Biochemist: The target is a hemolysin-type calcium-binding repeat-containing protein from Cognatiyoonia sediminum: MLIPLKGIFGDDTLDGGAGADHLFGGAGHDELYGGDDLDRDFLNGGSGSDVLTAGANDHLNGGAGADVFVIPIKADAVVDDYDATQDQLEVLYVVDTAPTLYLENNSEGLSLIAGDETVATFSHGTPIDLSQIKLIAA

The binder is a nanobody that starts as: QVQLQESGGGLVQPGGSLRLSCAASGDISRFNQMGWYRQSPGKQRELVATINKDDYPSHVYSVKGRFTISRENAKNAWYLQMNSLKPEDTGVYYCHAMDSSGENSWGQGTQVTVSS

Here is the predicted structure of the unmutated complex.
Amino acid sequence: MLIPLKGIFGDDTLDGGAGADHLFGGAGHDELYGGDDLDRDFLNGGSGSDVLTAGANDHLNGGAGADVFVIPIKADAVVDDYDATQDQLEVLYVVDTAPTLYLENNSEGLSLIAGDETVATFSHGTPIDLSQIKLIAA
Amino acid sequence: QVQLQESGGGLVQPGGSLRLSCAASGDISRFNQMGWYRQSPGKQRELVATINKDDYPSHVYSVKGRFTISRENAKNAWYLQMNSLKPEDTGVYYCHAMDSSGENSWGQGTQVTVSS
Repeated sequence: MLIPLKGIFGDDTLDGGAGADHLFGGAGHDELYGGDDLDRDFLNGGSGSDVLTAGANDHLNGGAGADVFVIPIKADAVVDDYDATQDQLEVLYVVDTAPTLYLENNSEGLSLIAGDETVATFSHGTPIDLSQIKLIAA
Repeated sequence: QVQLQESGGGLVQPGGSLRLSCAASGDISRFNQMGWYRQSPGKQRELVATINKDDYPSHVYSVKGRFTISRENAKNAWYLQMNSLKPEDTGVYYCHAMDSSGENSWGQGTQVTVSS
């Protein structure tokens, strides 16, 4: 079930929970959570510097501003508009040792891989700098 | 506007080596990222490697261990050393740079052909 959630003015926190959702932060510095389910959510930060936390199969659009994409290693997310000059990537892992990250071109775009897991896929040619990716133990 | 010019492309046999050079018309210390992209016939232009202002390289998996990006600030240049070349490495290679404001600069491309 698609449930659109919208922030308004100011800094909002939106949590899609269960089900396939569309989240829009609007203006301000927003926190958007896709949820811990397998349903595809669509997260749009809007304007301002936003934090978008993906669940499985989620599609993320940071919008305007310097955004933070927080992506679990098994998410297989899509990040539509990563801006290498101002956005940050944070990869969440749950094992004892931080995974090795690498990049792989494929028919869908440029994928960030952690071990055997696809973390996220970006548009072809996105200039990902692996040294700028933060690995965070969850 | 900074101008970028590639050189070093050509025809090479599988297993051979080439070194691509990108010469910039200005001071490359202004760039946050410098890189190499390639485009094979019928495919999208794809990332090959980047190097940032702190000399940290990032290579895509298909070239890791075979290609090495490097830079020389004193010469306003960066390079792609390509070893153990394979036919699938064939394409037009472009150098690319991005400054702190997100402005992109592209070279015109140099052909690399790996063929027996």

Numbering each chain sequentially, without an antibody scheme, where do they meet?

Structural biologist: Largely along target residues His124 to Ser131, mostly loop, where the nanobody's Gln33, Tyr37, Asn52 and Ser58 form hydrogen bonds. Its framework also meets the target strand bearing Tyr102, Leu103 and Asn105, while CDR3 reaches target Ala84 and Thr85. All structures and outcomes here come from computation rather than experiment.

Biochemist: What does Y56S in CDR2 do?

Structural biologist: It is inferior to the start by the score. The binder's Tyr56 rests against target Ser131, and with serine no reliable binding mode emerges, perhaps because that packing surface is lost.

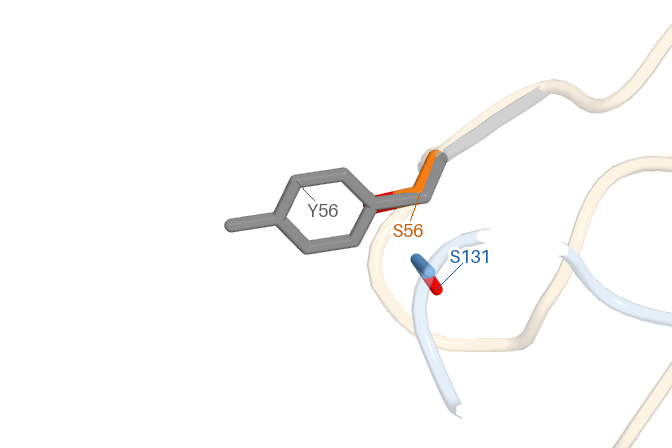
Y56S overlaid on the earlier pose near target Ser131, with the old side chain gray, the new one orange and target residues blue. These views use one predicted model apiece and draw its polar contacts as dashes; the text counts only contacts that most of the models share.

Biochemist: And S100F in CDR3?

Structural biologist: By the score this mutant is superior, so it becomes the baseline for further mutations. Serine and phenylalanine both only graze target Thr85, leaving the gain unexplained by contacts.

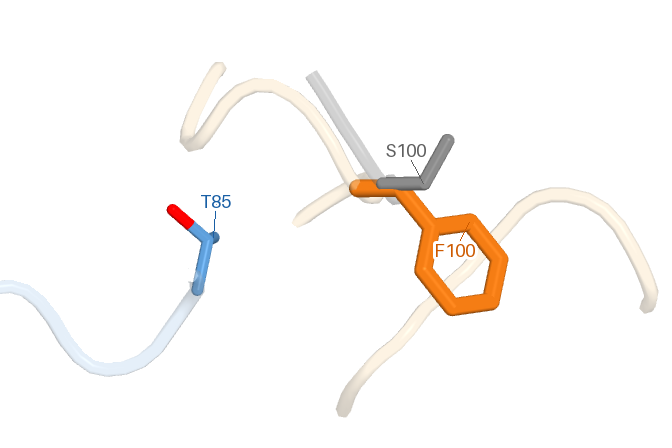
S100F beside target Thr85.

Biochemist: What about M98Q, in the same loop?

Structural biologist: That scores as inferior. The baseline's Met98 lies against target Ala84, Thr85 and Pro127, whereas glutamine keeps only Thr85. A polar amide probably suits the nonpolar alanine and proline less well.

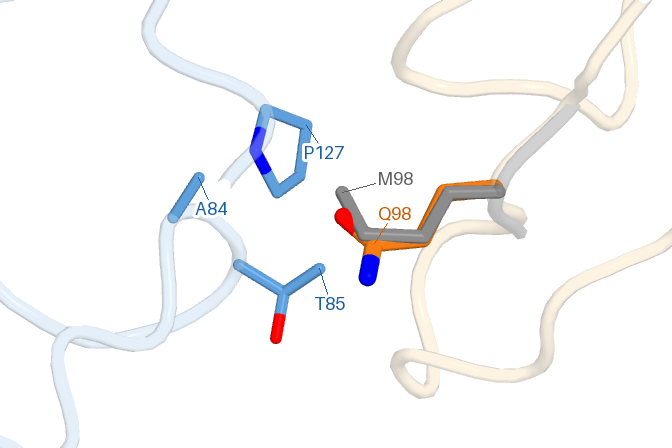
M98Q with target Ala84, Thr85 and Pro127.

Biochemist: How does S58R in CDR2 fare?

Structural biologist: It is far inferior by the score. The binder's Ser58 sits against target Leu130 and hydrogen-bonds to its backbone. The mutant cannot be placed confidently, suggesting that arginine is too long for such a close approach.

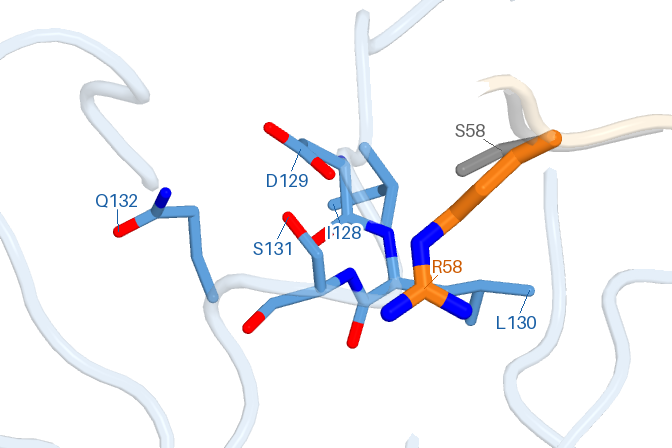
S58R overlaid on the earlier pose, with target Ile128 through Gln132.

Biochemist: Back in CDR3, what about F100R?

Structural biologist: Far inferior by the score, so phenylalanine stays. Its light touch on target Thr85 gives way to an uncertain pose. Charge may be unwelcome here, though so slight a contact explains little.

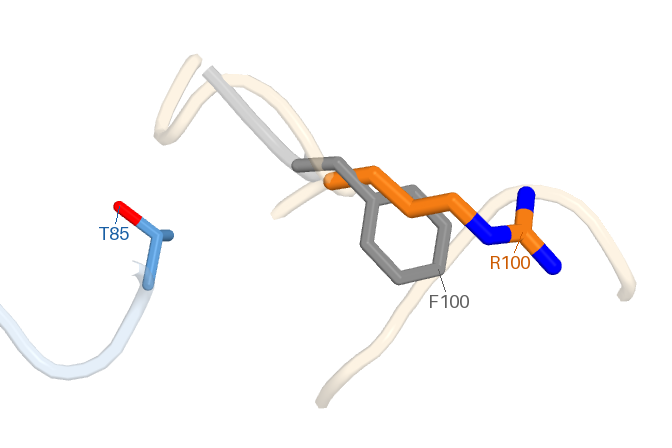
F100R beside target Thr85.

Biochemist: What happens with Y56H?

Structural biologist: The score marks it far inferior. In the baseline, Tyr56 leans on target Leu130 and Ser131, while histidine yields no dependable pose. A smaller, more polar ring apparently cannot substitute.

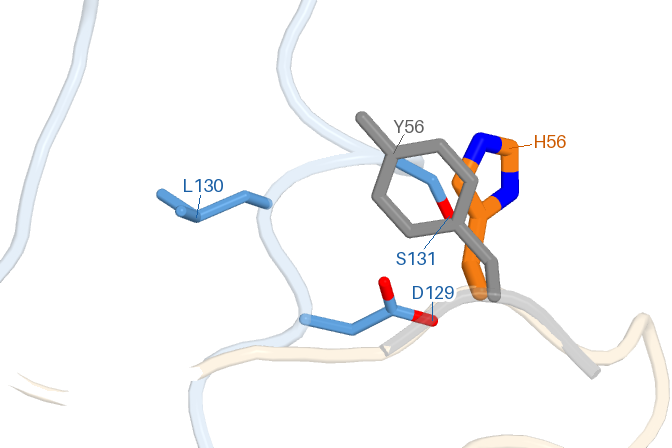
Y56H overlaid on the earlier pose, with target Asp129, Leu130 and Ser131.

Biochemist: And S58T?

Structural biologist: It is superior by the score and joins S100F in the baseline. Threonine preserves both the packing against target Leu130 and the hydrogen bond to its backbone. The added methyl may fill a little space or steady the hydroxyl, although no new contact appears.

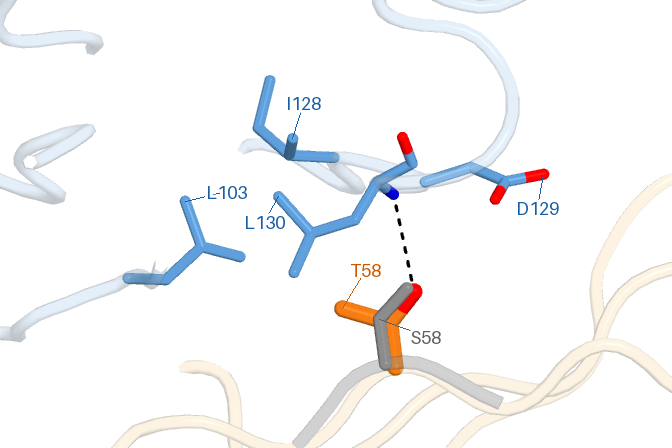
S58T with target Leu103, Ile128, Asp129 and Leu130.

Biochemist: What does N52G in CDR2 give?

Structural biologist: A far inferior score. The binder's Asn52 hydrogen-bonds to target Asp129 and Ser131 and nestles against that aspartate. Glycine has no side chain to do this, which probably explains why no convincing complex is predicted.

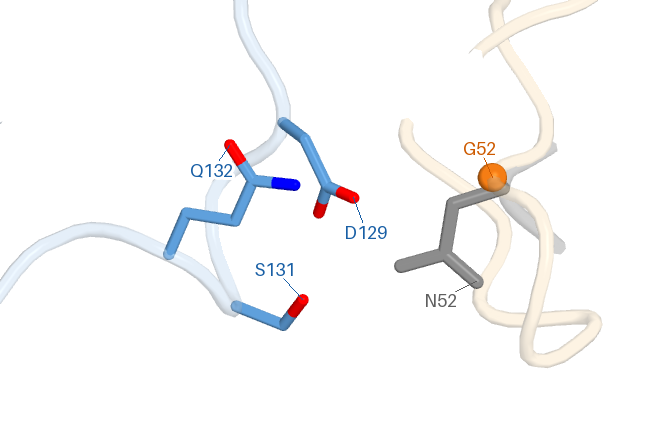
N52G with target Asp129, Ser131 and Gln132.

Biochemist: How about Y56D?

Structural biologist: This mutant is far inferior by the score. Where tyrosine meets target Leu130 and Ser131, aspartate holds no lasting contact. The pose shifts, and binder Asn52 loses its packing against target Asp129. Repulsion between the two aspartates could contribute.

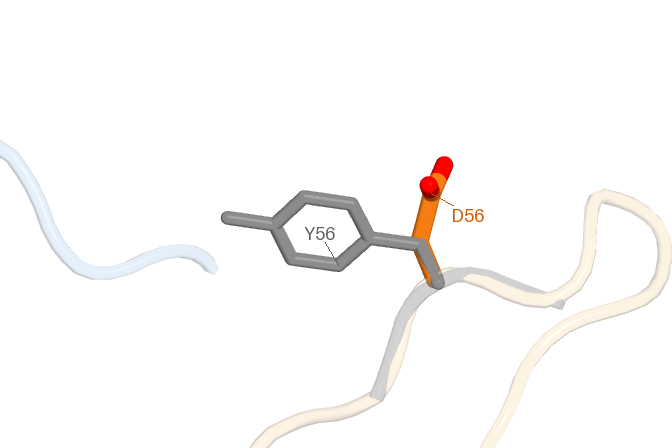
Y56D with the old binder overlaid on the new pose and no target residue near enough to draw.

Biochemist: And G102Q in CDR3?

Structural biologist: By the score, far inferior. The binder's Gly102 just brushes target Thr85, and glutamine leaves the placement unresolved. The loop may need glycine's small size or unusual backbone freedom.

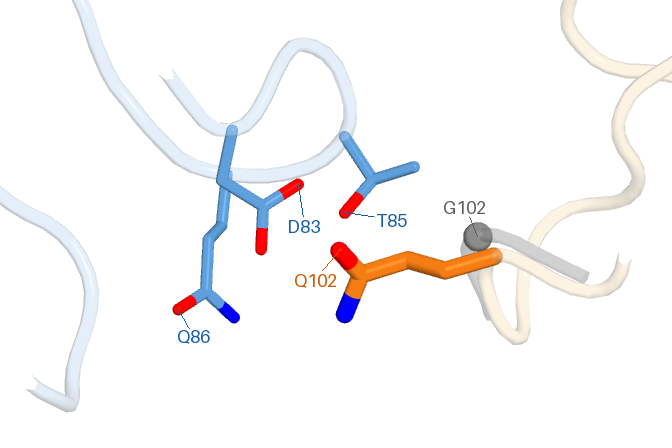
G102Q overlaid on the earlier pose, with target Asp83, Thr85 and Gln86.

Biochemist: What comes of Q33I in CDR1?

Structural biologist: It scores as superior, making the baseline Q33I/S58T/S100F. Glutamine lies against target Pro127 and hydrogen-bonds to its backbone, whereas isoleucine only skims target Ala84 and Asp129. Binder Tyr37 also loses its hydrogen bond to the backbone of target Gly125.

In exchange, binder Leu47 meets target Leu110, binder Thr50 hydrogen-bonds to the backbone of target Ile128, and binder His96 settles against target Pro127. The benefit seems indirect, with other residues fitting better once glutamine is replaced.

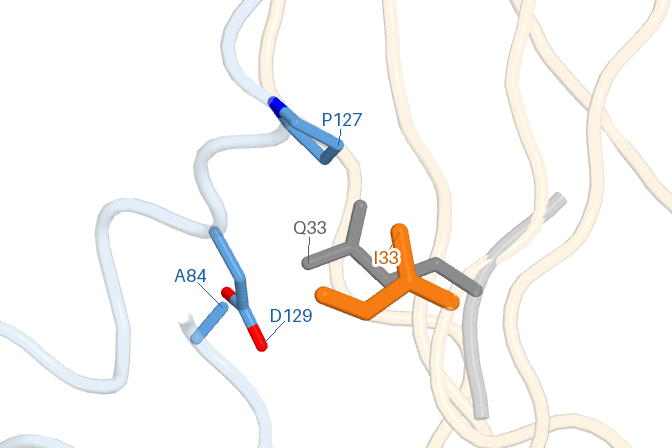
Q33I with target Ala84, Pro127 and Asp129.

Biochemist: What about H96I in CDR3?

Structural biologist: The score is far inferior. Histidine's packing against target Pro127 disappears, and isoleucine finds no stable partner. Binder Tyr37 regains its bond to target Gly125 and binder Val60 meets target Leu103, but these apparently cannot make up for losing a flat ring against the proline.

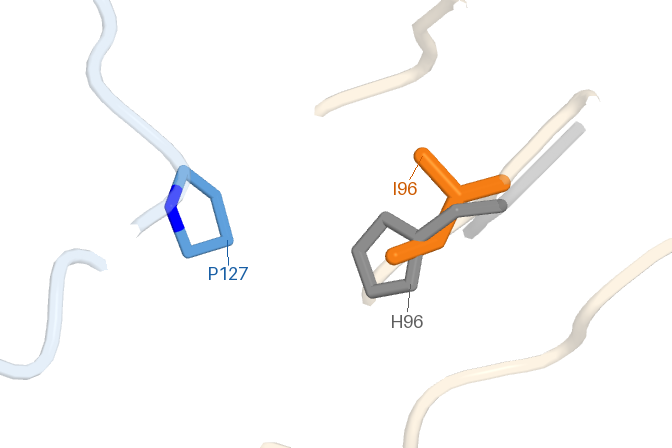
H96I beside target Pro127.

Biochemist: And N104H, also in CDR3?

Structural biologist: It is about level by the score and is not carried forward. Asparagine has no persistent target contact, and histidine scarcely reaches target Pro127, so the position looks peripheral.

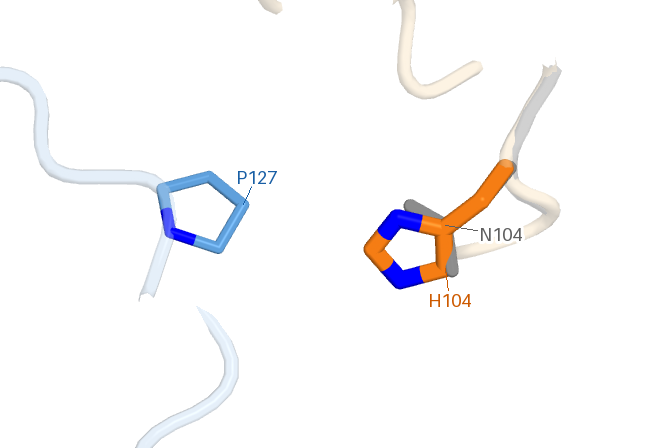
N104H beside target Pro127.

Biochemist: How does N52Y compare?

Structural biologist: It is far inferior to the baseline by the score. The amide that bonds to target Asp129 and Ser131 is gone, and no trustworthy pose remains. With both glycine and tyrosine losing, asparagine's particular reach and hydrogen bonding probably matter.

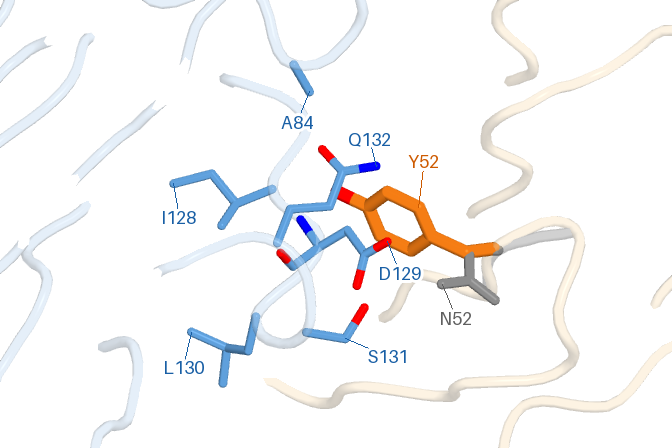
N52Y overlaid on the earlier pose, with target Ala84 and Ile128 through Gln132.

Biochemist: What does G102D do?

Structural biologist: It comes out far inferior by the score. Glycine's glancing contact with target Thr85 gives way to an ill-defined complex. Nearby target Asp83 might repel aspartate, but neutral glutamine also loses, so crowding or backbone shape is the likelier shared cause.

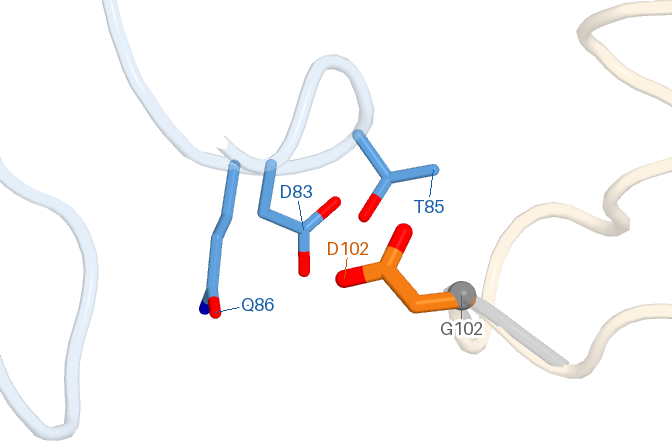
G102D overlaid on the earlier pose, with target Asp83, Thr85 and Gln86.

Biochemist: And Y56I?

Structural biologist: The score is roughly unchanged, and the baseline keeps tyrosine. Isoleucine retains the packing against target Ser131, though not Leu130. This suggests that a sizeable hydrophobic side chain suffices, even without a ring or hydroxyl.

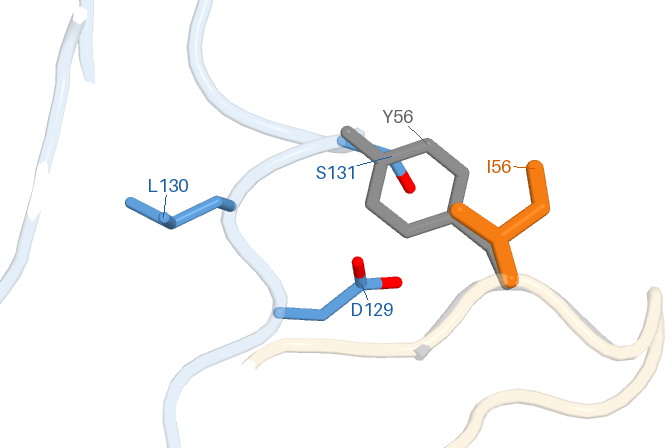
Y56I with target Asp129, Leu130 and Ser131.

Biochemist: What about Y56P?

Structural biologist: Inferior by the score. The nanobody adopts a different pose, with proline grazing target Tyr102 in place of tyrosine's contacts with Leu130 and Ser131. Although nonpolar, proline is compact and restricts the backbone, which may reshape CDR2.

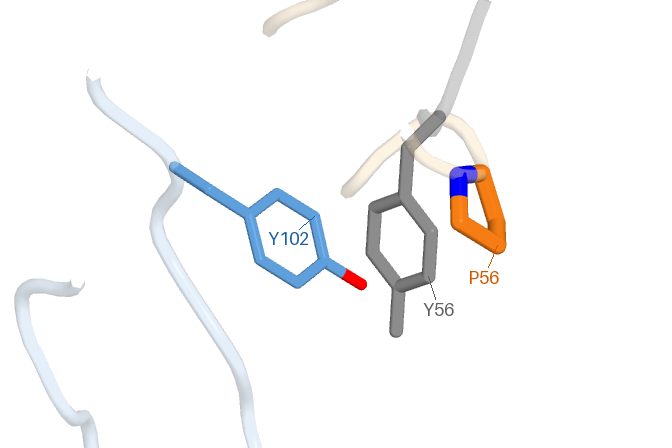
Y56P with the old binder overlaid on the new pose, near target Tyr102.

Biochemist: Which design is best overall?

Structural biologist: Q33I/S58T/S100F, which is far superior to the start by the score and has a confidently predicted interface: QVQLQESGGGLVQPGGSLRLSCAASGDISRFNIMGWYRQSPGKQRELVATINKDDYPTHVYSVKGRFTISRENAKNAWYLQMNSLKPEDTGVYYCHAMDFSGENSWGQGTQVTVSS

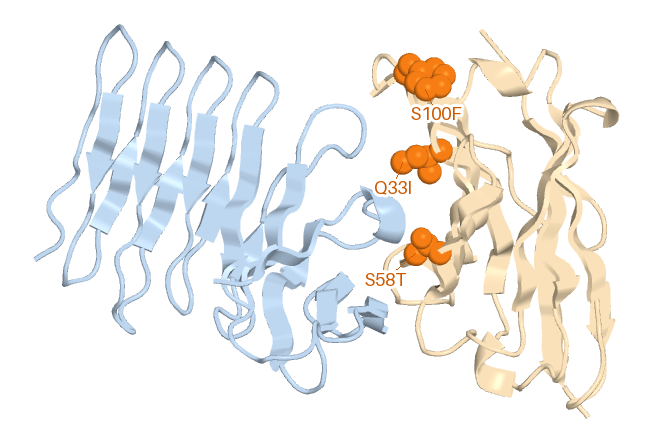
The final complex, with the target pale blue, the binder pale orange and the Q33I/S58T/S100F side chains as orange spheres.

Biochemist: So what does this target want from a binder?

Structural biologist: The predictions favor compact hydrogen-bonding side chains along target Ile128 to Ser131, supplied by the binder's Thr50, Asn52 and Thr58, with hydrophobic bulk from tyrosine or isoleucine at 56. They also favor surrounding target Pro127 with rings and nonpolar surface, from binder Tyr37, His96 and Met98. Isoleucine at binder position 33 and phenylalanine at 100 help despite little direct contact.

The modelled framework adds backbone hydrogen bonds from Leu47 to target Asn105 and from Tyr61 to target Leu103, though no mutant tests these.

For predicted binding, avoid serine, histidine, aspartate or proline at binder position 56, arginine at 58 or 100, glycine or tyrosine at 52, isoleucine at 96 and glutamine at 98, and keep glycine at 102.